The target is a copper-binding protein from Weissella.

Target sequence: MANFKVTMQLDDLSCPSCMIKIQKALTGQPGLSKLNVLFNASKIKLVLDDTANNIENIQNILNHLGYPVQKVTVKE

Starting nanobody, numbered sequentially along the chain: QVQLQESGGGLVQAGGSLRLSCVASGRSISNDMMVWFRQAPGKERKFVAAIHEDVMVYAESVKGRFTISRDNAKNTVHLQMNSLKPEDTAVYYCHSENLRTGVDYWGKGTQVTVSS

All structures and binding changes here come from a computational model that builds and scores interfaces, and none is measured.

What do V55T and V57L do together in the nanobody's CDR2? Neither valine has known contacts, because the starting design cannot be placed reliably on the target. The variant ranks about level with the start, which remains the incumbent. Its position is still uncertain.

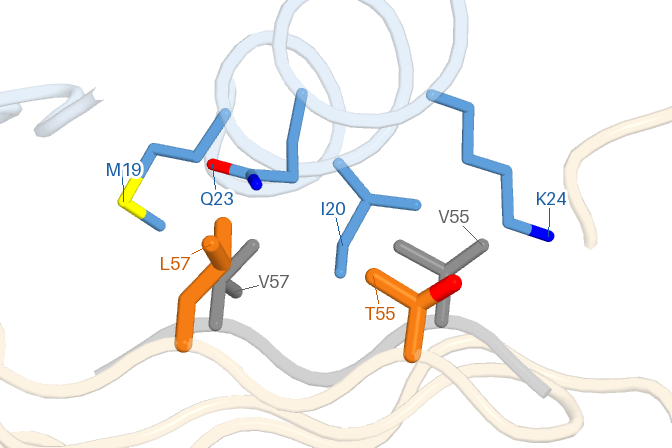
V57L and V55T near target Met19, Ile20, Gln23 and Lys24, with old side chains in gray, new ones in orange and target residues in blue. Dashes in these pictures mark polar contacts in a single prediction; some don't hold up in repeat predictions, and the text doesn't count them.

How about adding charges, with Y58D in CDR2 and L99R in CDR3? Tyr58 and Leu99 likewise have no established partners. Predicted binding is weaker, and with no dependable binding mode, neither change can be singled out.

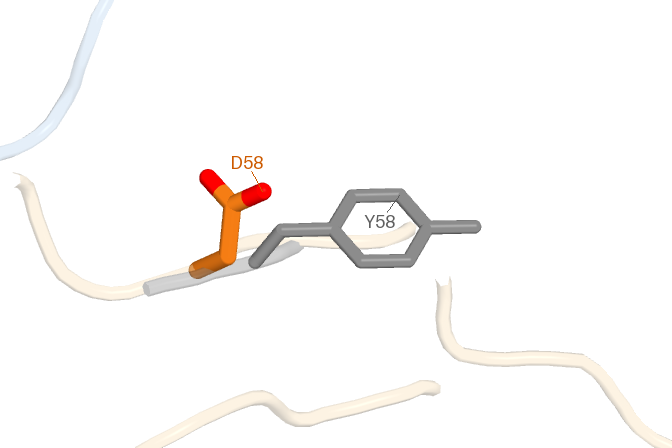
Y58D, with no target residue close enough to draw.

What happens with A50P and Y58L, at two CDR2 residues whose contacts are unknown? The ranking hardly moves. The nanobody still finds no settled orientation, and the start is retained.

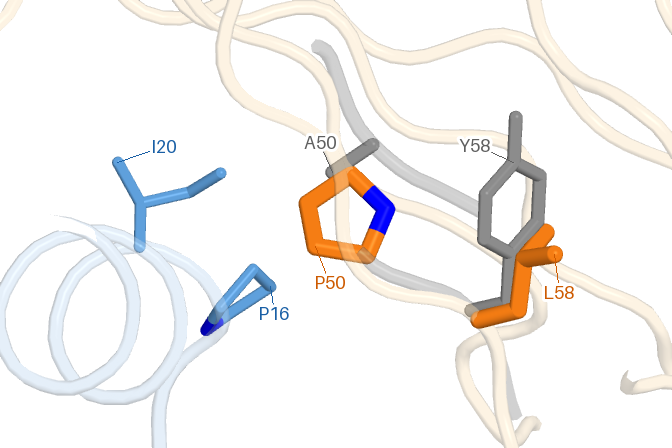
A50P and Y58L near target Pro16 and Ile20.

What if Y58L is paired with M33W, replacing a CDR1 methionine with no assigned contacts? This variant scores below the incumbent and remains unplaced. Since Y58L was tolerated in the previous pair, the bulky tryptophan is a suspect, though it is not tested alone.

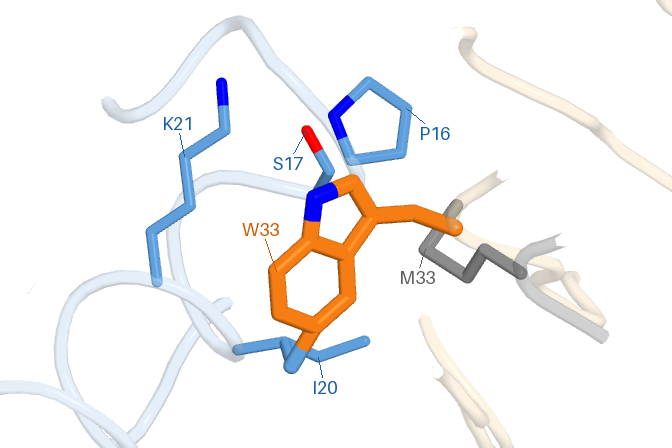
M33W near target Pro16, Ser17, Ile20 and Lys21.

What does V57F do on its own? Val57 has no defined contacts to give up. Predicted affinity increases, and the variant becomes the incumbent. The nanobody now docks convincingly, with Phe57 against the target's Met19, Ile20, Gln23 and Val37. A broad aromatic ring probably covers this largely nonpolar patch in a way that valine and leucine cannot.

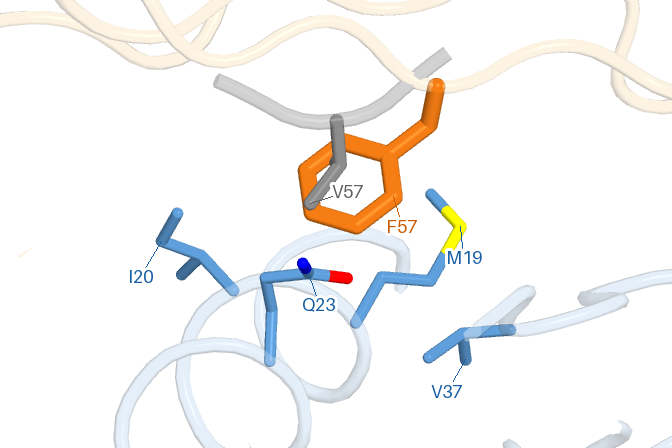
V57F beside target Met19, Ile20, Gln23 and Val37.

How does L99Y fare in CDR3, where Leu99 rests against target Ser17? Predicted binding is essentially unchanged, so leucine stays. The tyrosine lies on target Ile20 and Lys21 instead, apparently trading one contact patch for another of similar worth.

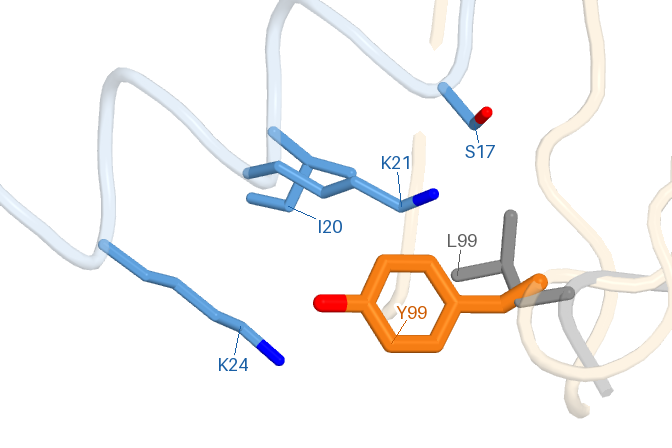
L99Y with target Ser17, Ile20, Lys21 and Lys24.

What about M33P? The binder's Met33 spreads across target Pro16, Ser17, Met19 and Ile20. The change is predicted to destabilize the complex. Proline reaches only Ile20, while the binder's Val55 loses Ile20 and its Leu99 loses Ser17. A new hydrogen bond from binder Lys63 to target Asn36 does not compensate, which suggests that methionine's long, flexible reach matters.

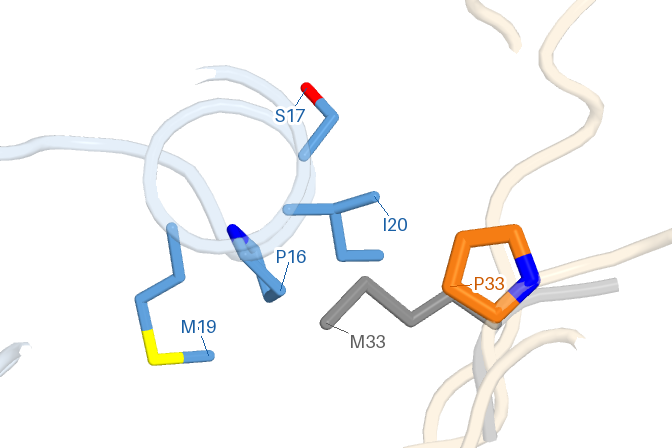
M33P with target Pro16, Ser17, Met19 and Ile20.

What comes of combining F57L and E97S? Phe57 covers the patch around target Met19 and Ile20, and Glu97 in CDR3 hydrogen-bonds to target Ser17. The variant ranks far lower, and the model can no longer place it reliably. A nonpolar contact and a polar one are altered at once, so their shares of the loss are unclear.

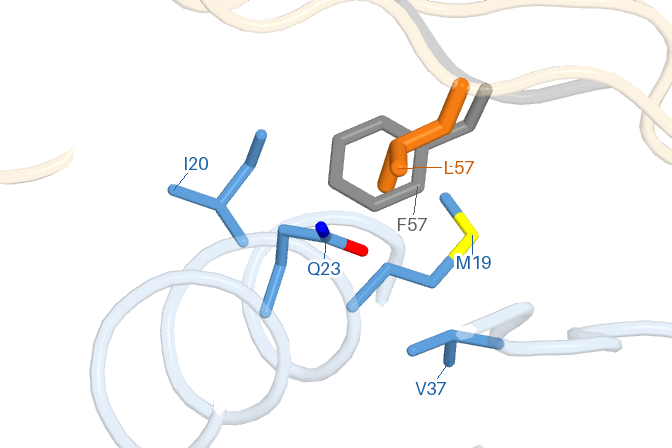
F57L with target Met19, Ile20, Gln23 and Val37.

What is the effect of A50P with H52V? In the binder's CDR2, Ala50 grazes target Met19 and His52 leans on Ile20. Predicted binding is much weaker, with no clear docking. Proline may distort the backbone, or valine may be too short to replace the ring.

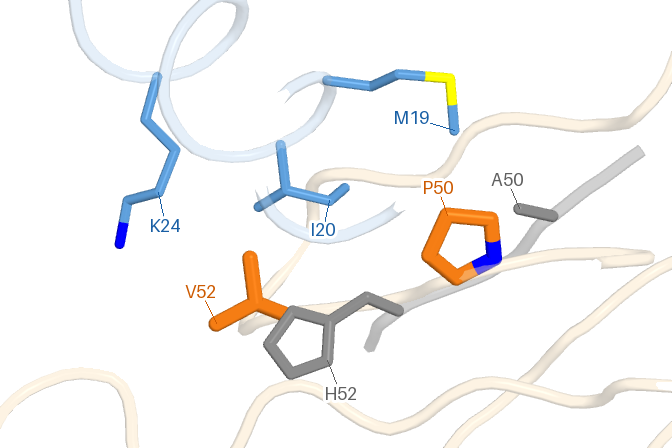
H52V and A50P near target Met19, Ile20 and Lys24.

And F57L alone, at the ring that touches target Met19, Ile20, Gln23 and Val37? It ranks lower, and the docking again becomes uncertain. Leucine is hydrophobic too, so phenylalanine's size and flat shape seem to count. The drop is smaller than with E97S included, implying that Glu97 also contributes.

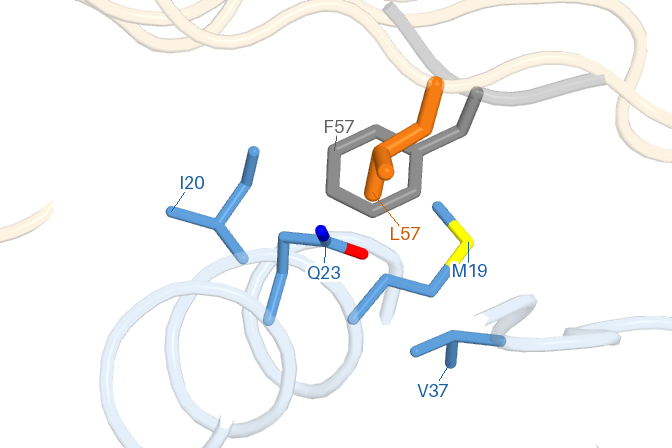
F57L beside target Met19, Ile20, Gln23 and Val37.

Where do D32Y and V55L lead? Asp32 in CDR1 has no consistent target contact, while Val55 in CDR2 touches target Ile20. The pair scores above the incumbent, and both changes are carried forward. Leu55 extends to target Gln23 and Lys24, whose side-chain carbons offer a surface for leucine. Tyr32 still has no regular partner, but an indirect contribution cannot be excluded.

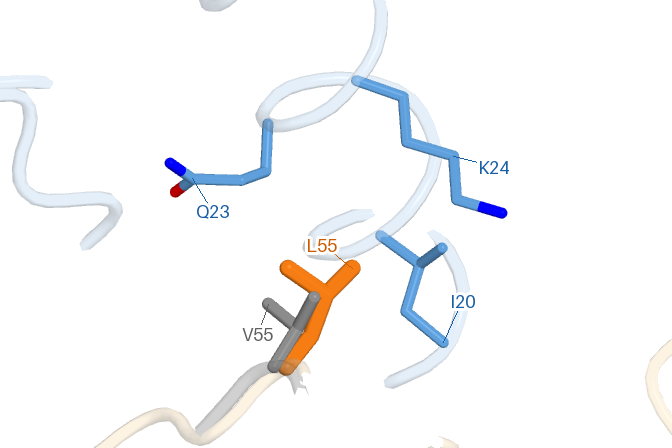
V55L with target Ile20, Gln23 and Lys24.

What follows from E53G and F57V? The binder's Glu53 brushes target Lys24, and its Phe57 sits on Met19, Ile20 and Gln23. Predicted affinity decreases sharply, and the binding mode is no longer defined. This fits the earlier dependence on the ring, although a more flexible, less acidic loop could add to the loss.

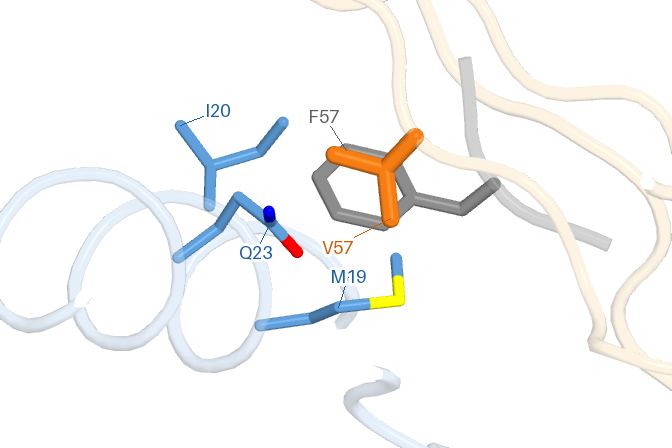
F57V with target Met19, Ile20 and Gln23.

How do H95G and E97D affect CDR3? His95 makes no lasting target contact, and Glu97 hydrogen-bonds to target Ser17. Predicted binding is much stronger, making this the incumbent. Asp97 nestles against Ser17 and hydrogen-bonds to both its side chain and its backbone. Binder Val103 gains contact with target Pro16, while Leu99 eases off Ile20. The shorter acid may suit this helical site, and Gly95, still without a target partner, may let the loop settle. Neither change is isolated.

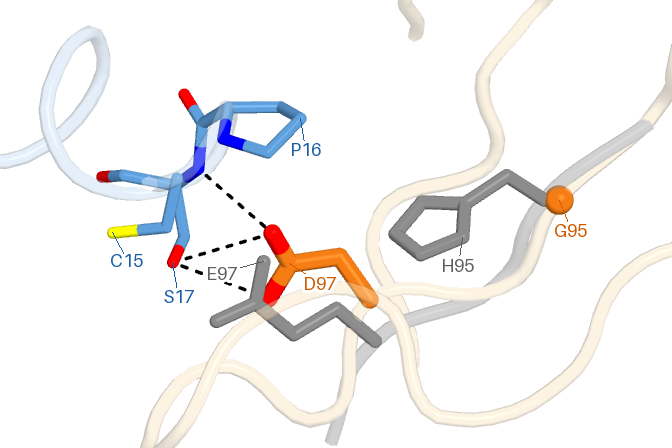
E97D and H95G near target Cys15, Pro16 and Ser17.

What about I29V with H52F? Ile29 in CDR1 has no persistent target contact, and His52 lies against target Ile20. The variant scores on a par with the incumbent and is not kept. Phe52 also meets Ile20, so either ring seems to serve.

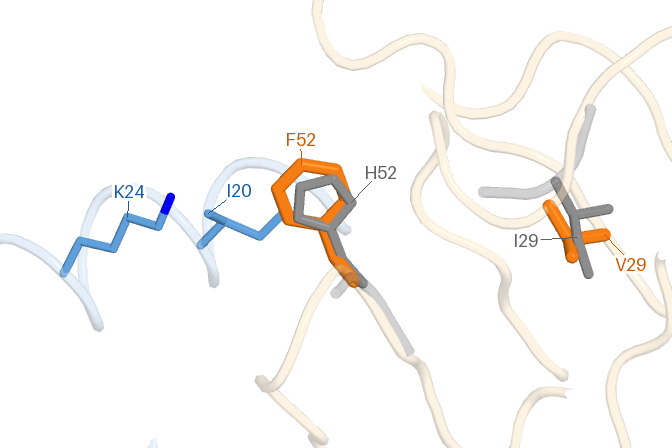
H52F and I29V, with target Ile20 and Lys24.

Does swapping leucine for its isomer, L99I, matter? Leu99 only skims target Ser17 and Ile20. The variant ranks far below the incumbent. Ile99 presses on Ser17 and bonds to it through its own backbone, but Asp97 loses its packing there and its hydrogen bond to the serine side chain. Branching next to the backbone may shift the loop, sacrificing the more valuable interaction.

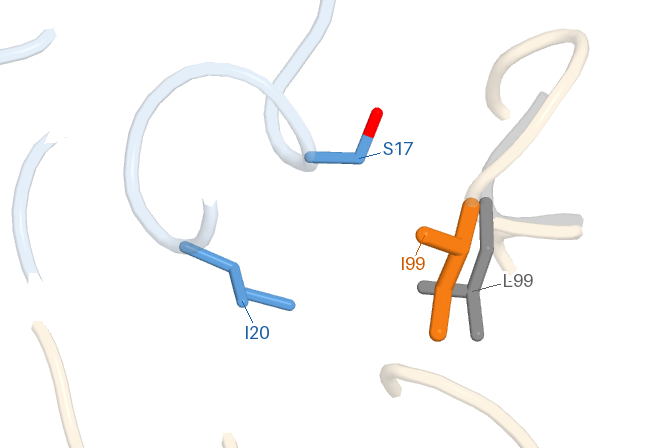
L99I with target Ser17 and Ile20.

What do V35M and D97T bring? Val35 in CDR1 touches target Pro16, and Asp97 holds target Ser17. The pair is predicted to destabilize the complex greatly. Met35 keeps Pro16, but Thr97 only brushes Pro16 and Ser17. Binder Val103 loses Pro16, although Leu99 settles onto Ser17 and Ile20. The missing carboxylate hydrogen bonds are a plausible cause, but Met35 may share responsibility.

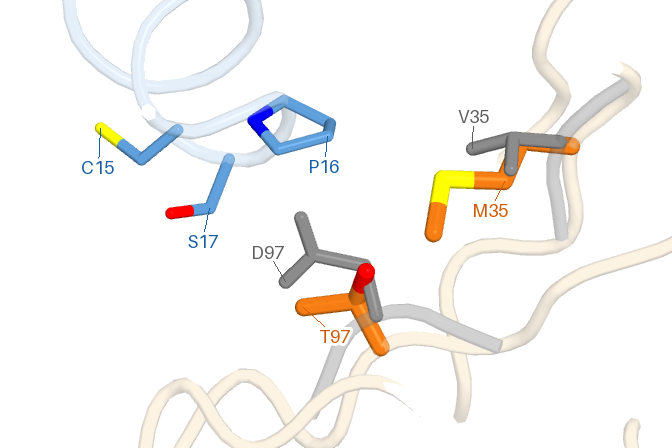
D97T and V35M near target Cys15, Pro16 and Ser17.

What happens when H52F accompanies F57D? His52 contacts target Ile20, and Phe57 covers Met19, Ile20 and Gln23. Predicted binding is far weaker, and no reliable pose remains. H52F was tolerated earlier, which points toward Asp57, a small charged residue poorly matched to a nonpolar patch.

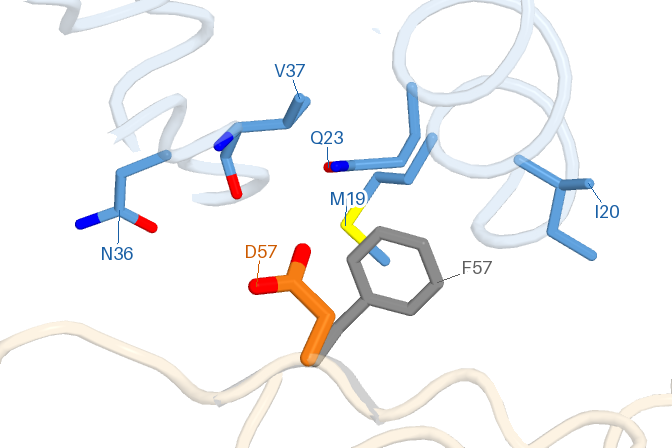
F57D, laid onto the earlier design's pose, with target Met19, Ile20, Gln23, Asn36 and Val37.

How do A59N and V103I compare with the incumbent? Ala59 in CDR2 lightly touches target Asn40, and Val103 in CDR3 rests on Pro16. The variant scores far below it. Both new residues keep the same partners, so the contacts do not explain the drop.

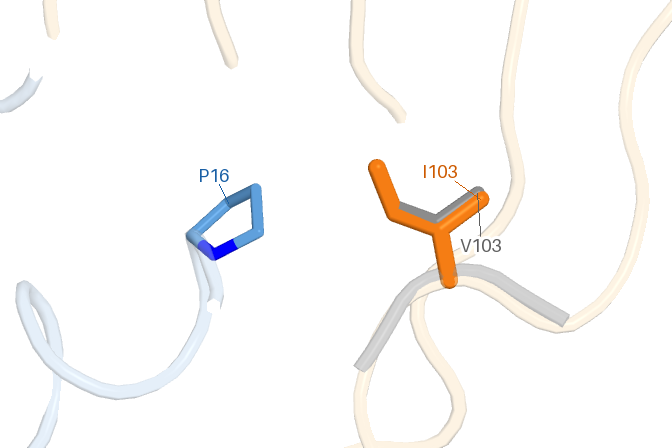
V103I beside target Pro16.

What does M56T do, at a CDR2 methionine with no regular target contact? Predicted affinity stays about the same, and the incumbent stands. Threonine does not engage the target either, which probably explains the indifference.

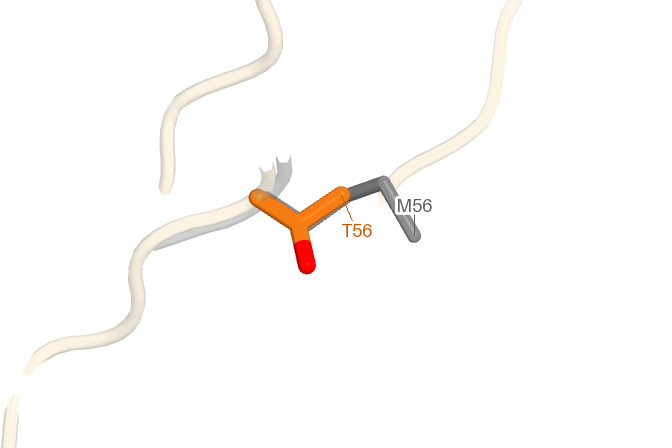
M56T, with no target residue close enough to draw.

The best design carries D32Y, V55L, V57F, H95G and E97D. It ranks far higher than the start, and its predicted interface is confident.

Final sequence: QVQLQESGGGLVQAGGSLRLSCVASGRSISNYMMVWFRQAPGKERKFVAAIHEDLMFYAESVKGRFTISRDNAKNTVHLQMNSLKPEDTAVYYCGSDNLRTGVDYWGKGTQVTVSS

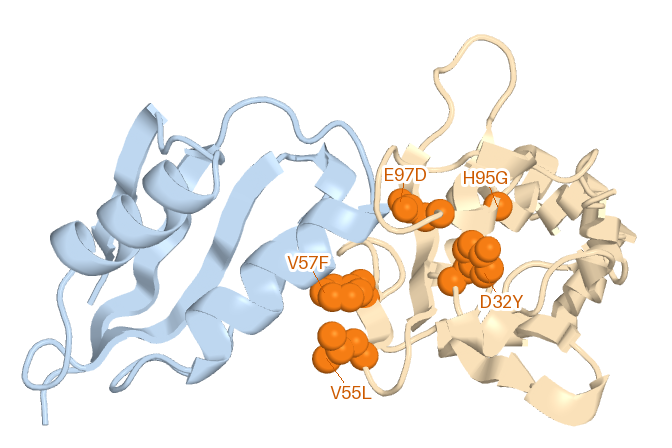
The final complex, with the target in pale blue, the binder in pale orange and side chains that differ from the start as orange spheres.

The predictions favor a binder that covers the target's helical surface from Pro16 to Lys24. The clearest preference is for a large aromatic residue at binder position 57, over target Met19, Ile20 and Gln23. Around it, they favor a flexible methionine at 33 and accept histidine or phenylalanine at 52, both against Ile20. Leu55, adopted together with Tyr32, lies along target Lys24, which also forms a salt bridge with binder Glu53.

At target Ser17, the preferred partner is a short, hydrogen-bonding aspartate at binder position 97, in the company of Gly95. Binder Val35, Phe37 and Val103 surround the neighboring Pro16. Framework residues, never varied here, extend the interface: Phe37 and Phe47 meet target Phe39, Lys46 and the Phe47 backbone engage Asn40, and Glu60 hydrogen-bonds to Asn36.

The predictions argue against smaller or charged residues at 57, proline at 33, and anything that dislodges Asp97 from Ser17, including a change as modest as isoleucine at 99.